The target was a DUF427 domain-containing protein from uncultured Shewanella sp.

Target sequence: MSELTQHYADIKPSSQHVQFMLDGVIVANSHQALILKEVSPKGEFPPVWYIPVGDIIGTYLDKTNLHTFCPIKGEASYYSMNVNGTVYDNIVWYYSDPLPPVAAIKGYVSFDLSRVSHSIIS

Starting binder sequence: GISVKEFFDLLKENEEEIVDFLAEDGNIQEFAYEVYQALLKIAKESGESGLTEEEEEEFEDFMERIYIKYAEKKGLPDDVVIFLREFR

Predicted complex (target, then binder):
């Protein structure tokens, strides 16, 4: 951790089995999660789960036109999910070319946890 | 040293040159990263722990304006780009 940076992220692998659910459907299941913890001058924020994109199951992803930019992570792209006929817009994001502080999340996705629930399975 | 406001003023004064550079040979996300790190360093040298909410918004507004002009020069598709202060 650099003393010159007041906005940074720590990424740690998790050995926990994590399961994500939306609208009663299991949408992802992973033993290979990364937990990203971001610290800013305004404080620490809740950890964010990132899982390999290949661990998404049972859903259809549609890329959307939303792009957001984080100054330490880079440009995020978004998917919507269609679950039981309901479309949940911009509920999954990923960084196709993450910036150096978070290079490890390349190939990983994260979920909007205000809509997607998660559970640790043993 | 230079203040956060003075640095923003310099960036805005050179906006067209910055857009031209980025459209020709630059990398817009690396540029954004370097600008943000510079702002944090300037704030730290002034005795602050980081940027104010207003300064964060000003950075986001500046980068959005740069992206729009960059995208026009590159002929990129109409996509929605929003800088987020929330961490994802």
């Amino acid at each position: 951790m650099s003393e010159l940076t007041q906005h940074y992220a720590d990424i740690k692998p998790s050995s926990q089995h994590v399961q994500f659910m939306l609208d009663g459907v299991i949408v992802a299941n992973s033993h290979q999660a990364l937990i990203l913890k971001e610290v800013s001058p305004k404080g620490e924020f809740p950890p964010v789960w990132y899982i390999p994109v290949g661990d998404i199951i049972g859903t259809y992803l549609d890329k959307t036109n939303l792009h957001t930019f984080c100054p330490i992570k880079g440009e995020a792209s978004y998917y919507s999910m269609n679950v039981n006929g309901t479309v949940y817009d911009n509920i999954v994001w990923y960084y196709s070319d993450p910036l150096p502080p978070v290079a490890a999340i390349k190939g990983y996705v994260s979920f909007d946890l205000s809509r997607v629930s998660h559970s640790i399975i043993s | 040293g230079i203040s956060v406001k003075e640095f923003f003023d310099l960036l805005k004064e050179n906006e067209e040159e910055i857009v031209d550079f980025l459209a020709e040979d630059g990398n817009i996300q690396e540029f954004a990263y370097e600008v943000y790190q510079a702002l944090l360093k300037i704030a730290k040298e002034s005795g602050e722990s980081g940027l104010t909410e207003e300064e964060e918004e000003e950075f986001e507004d500046f980068m959005e304006r740069i992206y729009i002009k960059y995208a026009e020069k590159k002929g990129l598709p109409d996509d929605v780009v929003i800088f987020l202060r929330e961490f994802r």

All structures and binding effects here are model predictions, and experiments might show otherwise.

Variant 1 made the changes I28Q and Q37H in the binder's second helix, and it was inferior by the score to the starting design. One change replaced a hydrophobic side chain with an amide, and the other replaced an amide with an imidazole ring. The model could not place either binder reliably on the target, so no contacts explained the difference. The starting design remained the baseline.

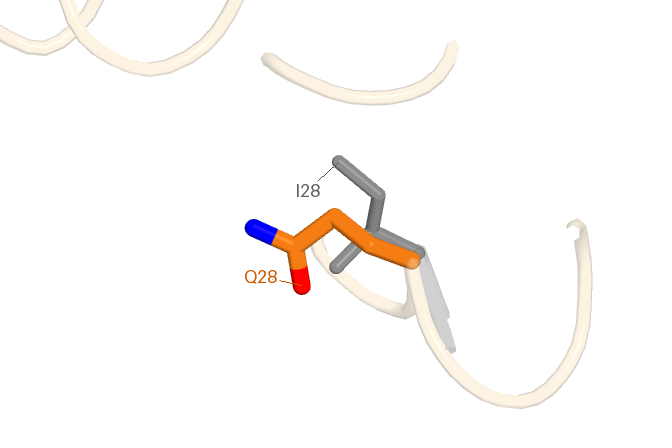
The binder's I28Q change is shown with the old side chain in gray and the new one in orange; target residues, blue in these close-ups, are too distant to appear here. Each close-up shows one of several predicted models, with close polar atoms joined by dashes; the text goes by what most predictions agree on, which may be fewer bonds.

Variant 2 combined F59Y in the third helix with R88F at the C-terminus, and the modelled interaction got weaker. The pair added a hydroxyl to a ring and traded a positive charge for an aromatic group. The binder's position was still uncertain, leaving no structural account of the loss, and neither change was kept.

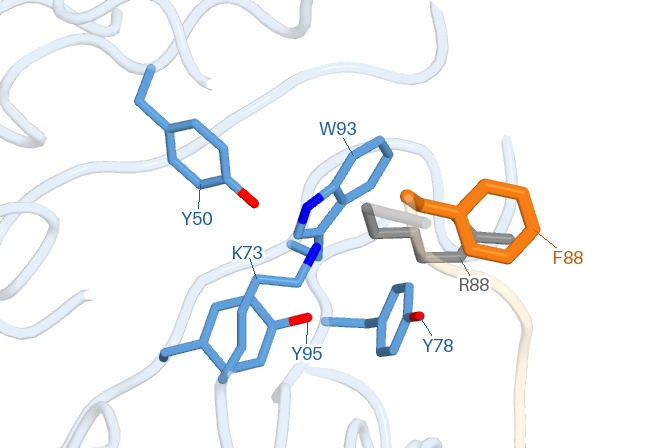
The binder's R88F change is shown with target Y50, K73, Y78, W93 and Y95.

Variant 3 carried K44D in the second helix and I82R in the binder's strand, a pair predicted to be damaging. The first reversed a charge, and the second put a long, charged side chain in place of a branched hydrophobic one well suited to strands. Without a dependable model of the complex, the loss could not be traced to any contact. The baseline stayed as it was.

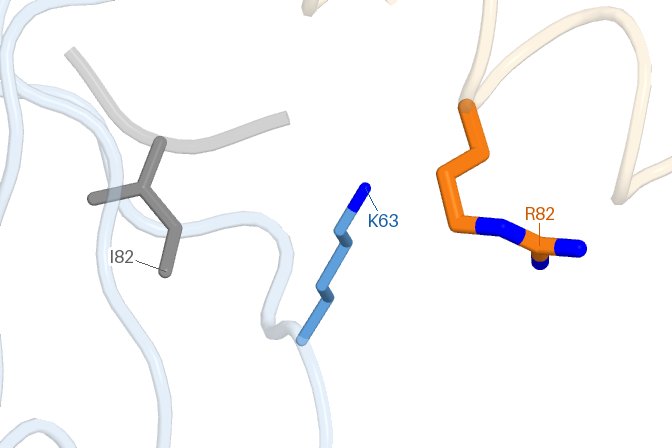
The binder's I82R change is shown near target K63, with the old binder laid onto the new pose.

With E53G in the third helix and V80L in the loop before the strand, variant 4 was less likely to bind, by the model. Glycine tends to loosen a helix, while leucine kept position 80 hydrophobic and made it larger. The docking again remained unresolved and offered no explanation, and both changes were dropped.

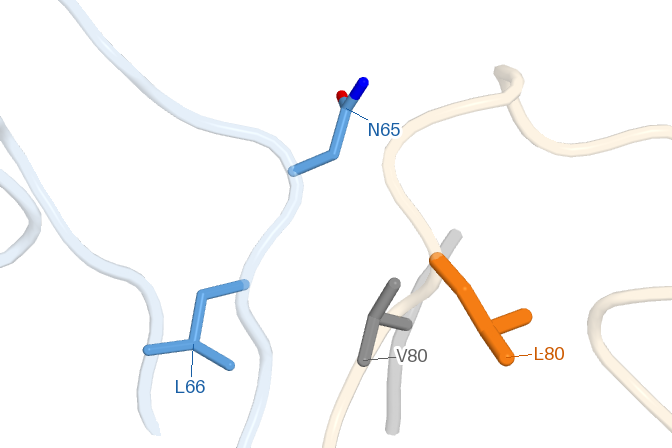
The binder's V80L change is shown with target N65 and L66.

Variant 5 introduced two loop changes, L51F and V80T, and was far superior by the score. The binder now took up a defined position, with F51 resting against target P41 and T80 against target H67. Aromatic rings stack well on proline, and threonine keeps the branched shape of valine while adding a hydroxyl that suits a partly exposed site. Either could have helped settle the complex, but their effects were not separated. This variant became the baseline, and both changes were carried forward.

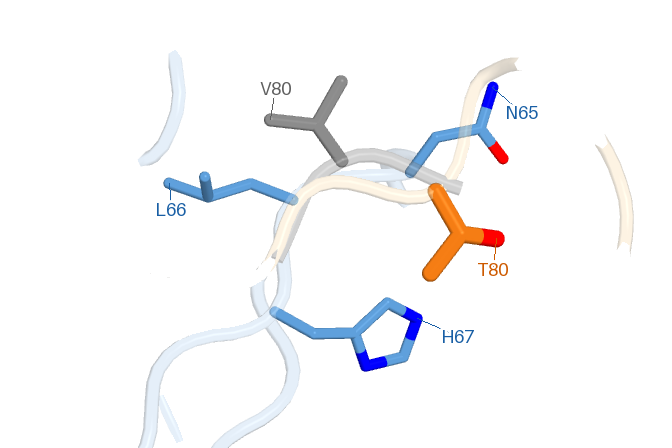
The binder's V80T change is shown with target N65, L66 and H67.

Variant 6 paired Y67F in the third helix with D78K in the following loop, and the modelled interaction weakened. Binder Y67 had lain against target F69, whereas the phenylalanine that replaced it only grazed target E75. Position 78 made no persistent contact with either charge. The tyrosine hydroxyl may have helped orient the ring, although the charge reversal could also have acted indirectly. The baseline was unchanged.

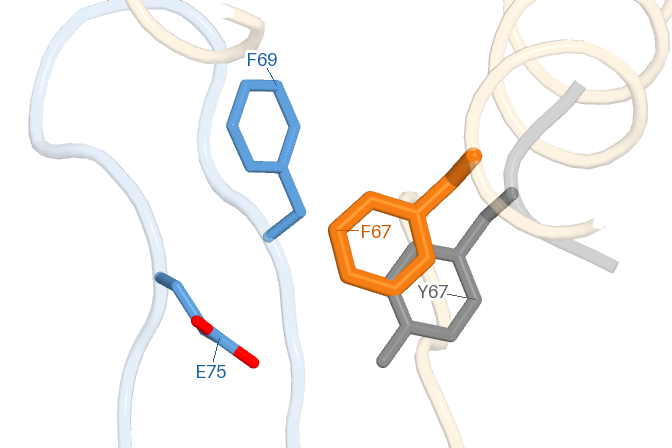
The binder's Y67F change is shown with target F69 and E75.

In variant 7, E30I in the second helix and E56K in the third were predicted to be tolerated, with about the same result as the baseline. Position 30 only brushed target L99, whether it held glutamate or isoleucine. Binder E56 had sat against target K42, and the lysine lost that contact, as might be expected between like charges. The level outcome suggested that this contact was dispensable, unless the other change offset its loss. Neither change was adopted.

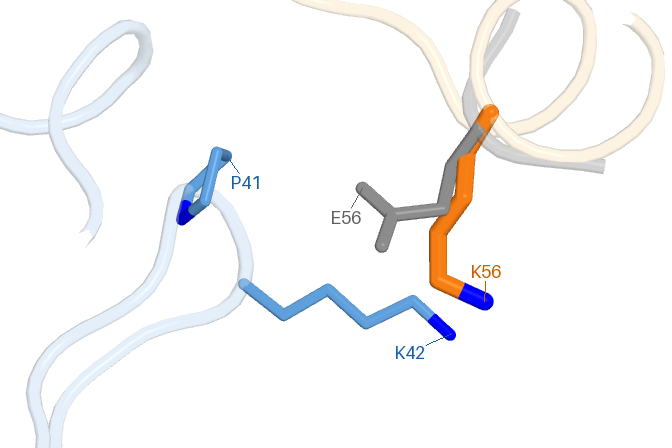
The binder's E56K change is shown with target P41 and K42.

Variant 8, with Q29L in the second helix and F87I in the C-terminal loop, was inferior by the score. Binder Q29 had touched target F69 and L99 and hydrogen-bonded to the backbone of target E75 and D97. Leucine lay against target F69 and E75, but its side chain could form no such bonds. Binder F87 had reached target H7, F45, C70 and P71, of which isoleucine retained only F45.

Elsewhere, binder E56 gained a contact with target P41, but binder Y33 left target I72, binder K44 left target T5, and binder R88 lost its hydrogen bond to target Y78. Either change could have started these losses, and both were discarded.

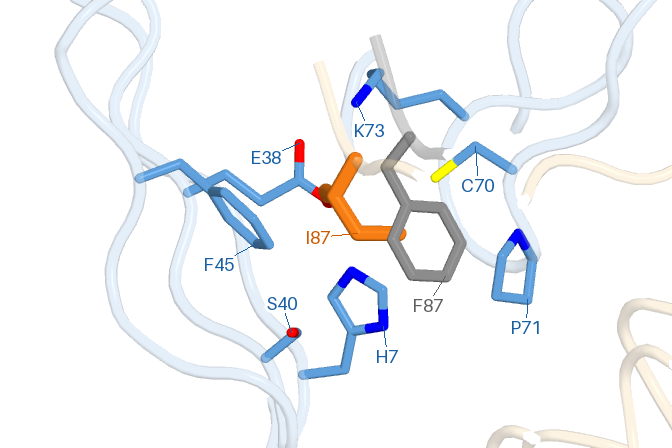
The binder's F87I change is shown with target H7, F45, C70, P71 and neighboring residues.

Variant 9 combined Q29H with V81I in the strand and was much less likely to bind, by the model. Histidine touched target F69 and E75 and hydrogen-bonded to E75, but it lost glutamine's bonds to the target backbone and its contact with target L99. Binder I81 preserved the main-chain hydrogen bond to target H67 and added packing against that residue. The visible losses thus lay at position 29, suggesting that a rigid polar ring could not stand in for a flexible amide, though a cost from the larger strand residue was not excluded. The baseline held.

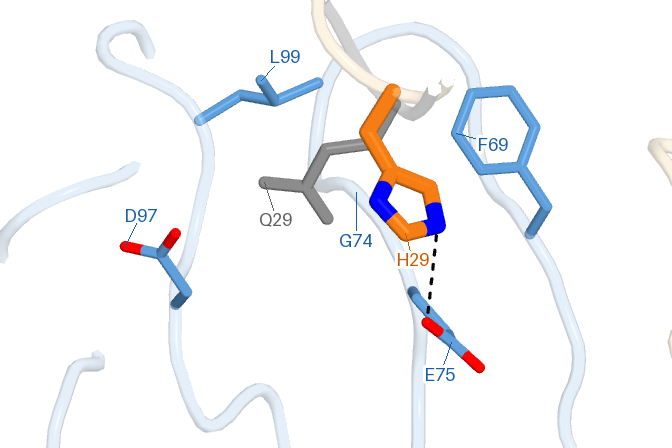
The binder's Q29H change is shown with target F69, G74, E75, D97 and L99.

Variant 10 reversed an earlier change with F51L and added L84I in the strand, which made the modelled interaction much weaker. Leucine at 51 kept only a glancing contact with target P41. Binder L84 had nestled against target F69, but isoleucine, which branches closer to the backbone, made no lasting contact. Binder K44 also left target T5, while binder F87 gained a contact with target E38. Both changed positions had lost hydrophobic packing, so neither could take the blame alone. The baseline kept F51 and L84.

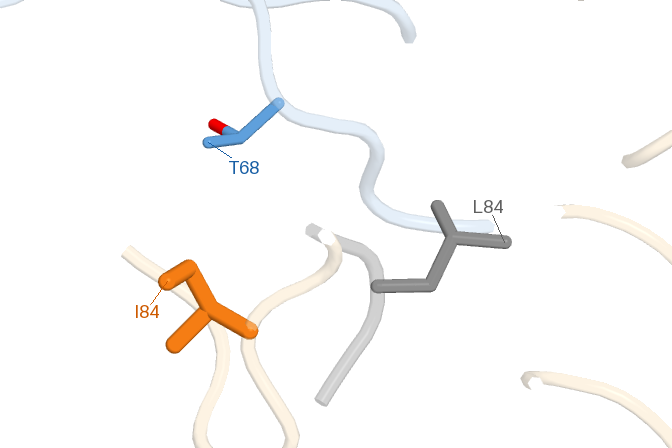
The binder's L84I change is shown near target T68, with the old binder laid onto the new pose.

Variant 11 carried I28T and F51W and was about level with the baseline by the score. Threonine gave up the faint contact between binder I28 and target F69, while tryptophan lay against target P41 as phenylalanine had. Taken with the leucine result, this suggested that the proline suited an aromatic partner, with no evident benefit from a larger ring. The changes were not carried forward.

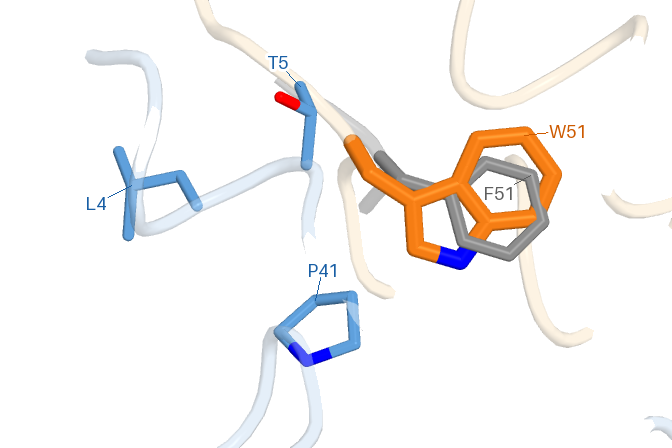
The binder's F51W change is shown with target L4, T5 and P41.

The changes in variant 12, F59L and Y67W, both lay in the third helix and together were predicted to be damaging. Binder F59 had covered target P71, which leucine no longer reached. Tryptophan at 67 rested on target E75 instead of F69, and binder F51 came away from target P41. Binder R85 gained packing with target T68 and a main-chain hydrogen bond to target F69, evidently too little to compensate. Both the smaller and the larger replacement for Y67 had now lost the F69 contact, hinting at a specific fit for tyrosine. The baseline stood.

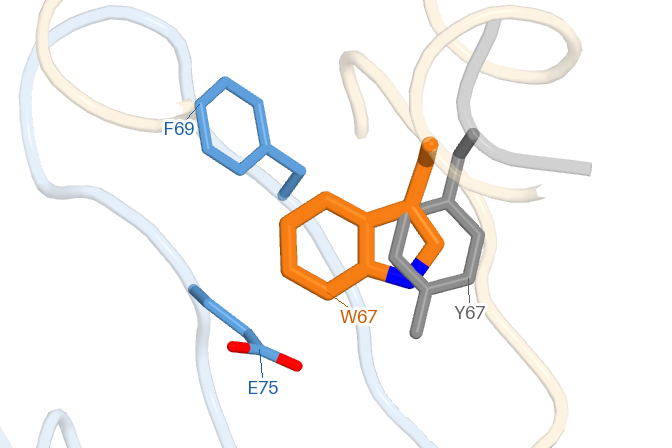
The binder's Y67W change is shown with target F69 and E75.

Variant 13 made E30M and L40V in the second helix and was less likely to bind, by the model. Methionine made fuller contact with target L99 than glutamate had, but the shorter valine met target Q6 where leucine had met T5, and the whole binder shifted. Binder Y33 and Y36 both left target I72, and Y36 exchanged its hydrogen bond to target H7 for one to that residue's backbone. Binder E56 gained a hydrogen bond to target H7 and a contact with target P41. Losing the tyrosine packing on I72 may have outweighed these gains, and neither change was retained.

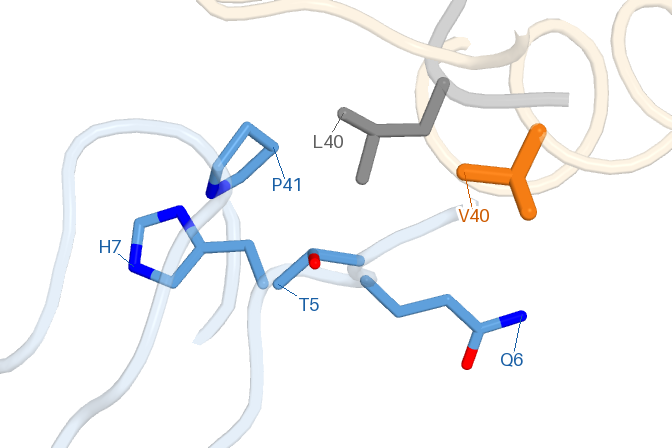
The binder's L40V change is shown with target T5, Q6, H7 and P41.

Variant 14 joined A71Y in the third helix with F87G, and the pair was predicted to be advantageous. Alanine had made no regular contact, whereas binder Y71 was long enough to hydrogen-bond to target E75, a natural partner for its hydroxyl. Glycine gave up the ring's packing with target H7, F45, C70 and P71, and formed a hydrogen bond from its backbone to target E38. New contacts also appeared between binder M63 and target F69, binder V81 and target L66, and binder R85 and target T68.

A more flexible tail may have let the neighboring strand settle closer, but the new tyrosine could equally have driven the gain. Both changes were carried forward in the new baseline.

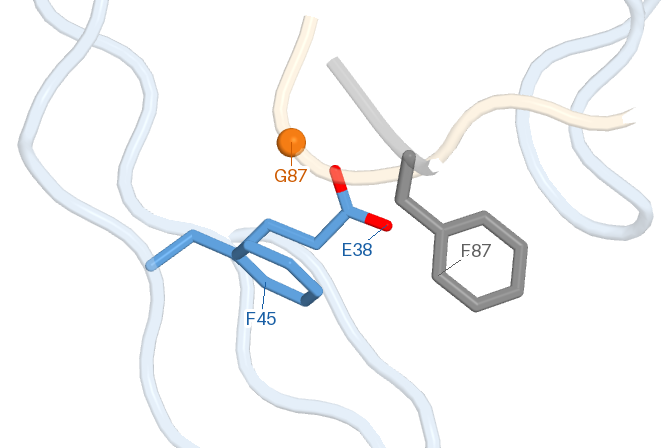
The binder's F87G change is shown with target E38 and F45, with the old binder laid onto the new pose.

Variant 15, with Q29A and the strand change F83N, was far inferior by the score. Alanine lost the hydrogen bonds to the backbone of target E75 and D97 and only skimmed target G74, E75 and L99. Binder F83 had lain across target L66 and T68 while its main chain paired with target H67 and F69. Asparagine, which is polar and less suited to strands, lost that pairing and kept only light contacts.

Binder Y33 and Y36 also left target I72, and Y36 lost its bond to target H7. New links from binder Y33, S49 and F51 to target P100, Q6 and T5, respectively, did not make up for this. Two likely anchors had been removed at once, so their shares of the loss were unknown. The baseline was retained.

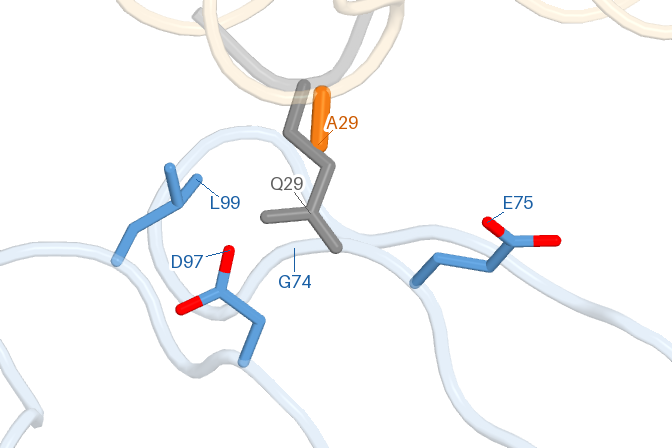
The binder's Q29A change is shown with target G74, E75, D97 and L99.

With E60M in the third helix and V81L in the strand, variant 16 had a much weaker modelled interaction. Methionine exchanged a marginal contact with target K42 for packing against target F69 and P71, but binder M63 lost its own place on F69. Binder V81 had formed main-chain hydrogen bonds with target N65 and H67 and touched target L66. Leucine lost all of these and simply leaned on H67.

Binder K44 left target T5, and binder E56 moved from target K42 to H7 and P41 as binder E53 took its place. Disrupted strand pairing was a plausible cause, although crowding by the methionine could have contributed. Neither change was kept.

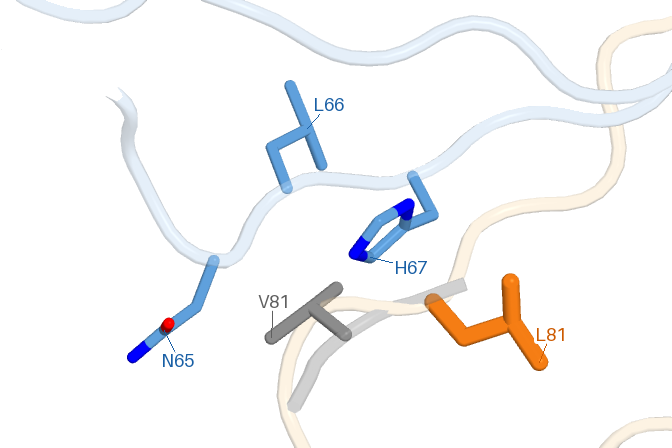
The binder's V81L change is shown with target N65, L66 and H67.

Variant 17 combined L40Q with G87L and was predicted to be less likely to bind. The polar glutamine made only slight contact with target T5, Q6 and H7, where leucine had fitted against T5. Leucine at 87 reached target W93 but lost the backbone hydrogen bond to target E38. Binder F83 and R85 both lost their main-chain bonds to target F69, and binder K44 left target T5. Binder S49, E53 and E56 gained links to target Q6, K42 and P41, respectively. The leucine may have pulled the tail and strand out of position, though its effect was not separated from that of L40Q. Both changes were dropped.

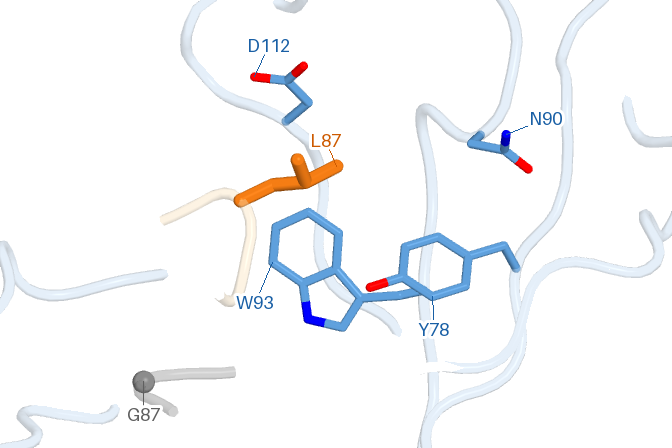
The binder's G87L change is shown with target Y78, N90, W93 and D112, with the old binder laid onto the new pose.

The best design overall was variant 14, which carried L51F, A71Y, V80T and F87G. It was far superior to the starting design by the score, and its interface was predicted with confidence.

Final binder sequence: GISVKEFFDLLKENEEEIVDFLAEDGNIQEFAYEVYQALLKIAKESGESGFTEEEEEEFEDFMERIYIKYYEKKGLPDDTVIFLREGR

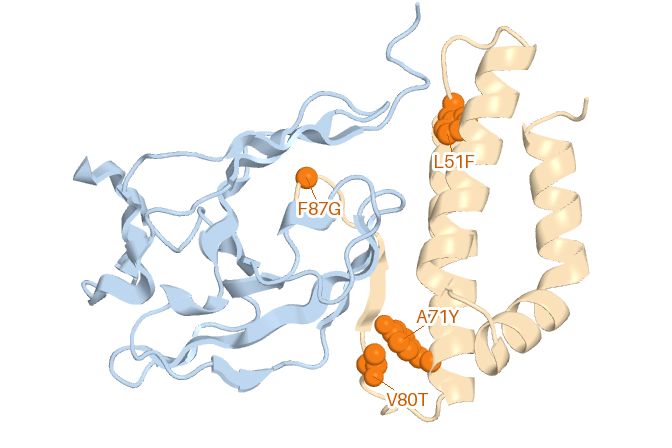
The final complex is shown with the target in pale blue, the binder in pale orange and the side chains that differ from the start as orange spheres.

The predictions favored a binder that paired its main chain with the target's N65 to F69 stretch, through binder V81, F83 and R85. The preferred strand had valine at 81, phenylalanine at 83 across target L66 and T68, and leucine at 84. Target F69 was the hydrophobic center, surrounded by binder M63, E64, Y67, I82 and L84. Nearby, the model favored aromatic rings at binder 33, 36 and 59 over target I72 and P71, and leucine at binder 40 against target T5. Phenylalanine or tryptophan suited binder 51, although its contact with target P41 was not among those of the final interface.

The favored polar groups were a glutamine at binder 29 reaching the backbone of target E75 and D97, and tyrosines at 36 and 71 bonding to target H7 and E75. In the tail, binder E86 formed a salt bridge with target K42 despite lying near the like-charged target E38. Binder G87 bonded to that E38, and binder R88 lay against target W93 amid hydrogen bonds to target Y50, K73, Y78 and Y95.

Because changes always came in pairs, these preferences for single positions remained inferences. The predictions argued against replacing binder Q29 or Y67, enlarging V81, making F83 polar, substituting L40 or L84, and putting a branched aliphatic side chain at 87. Above all, they disfavored extra hydrophobic contact gained at the cost of strand pairing or of the tyrosine packing on target I72.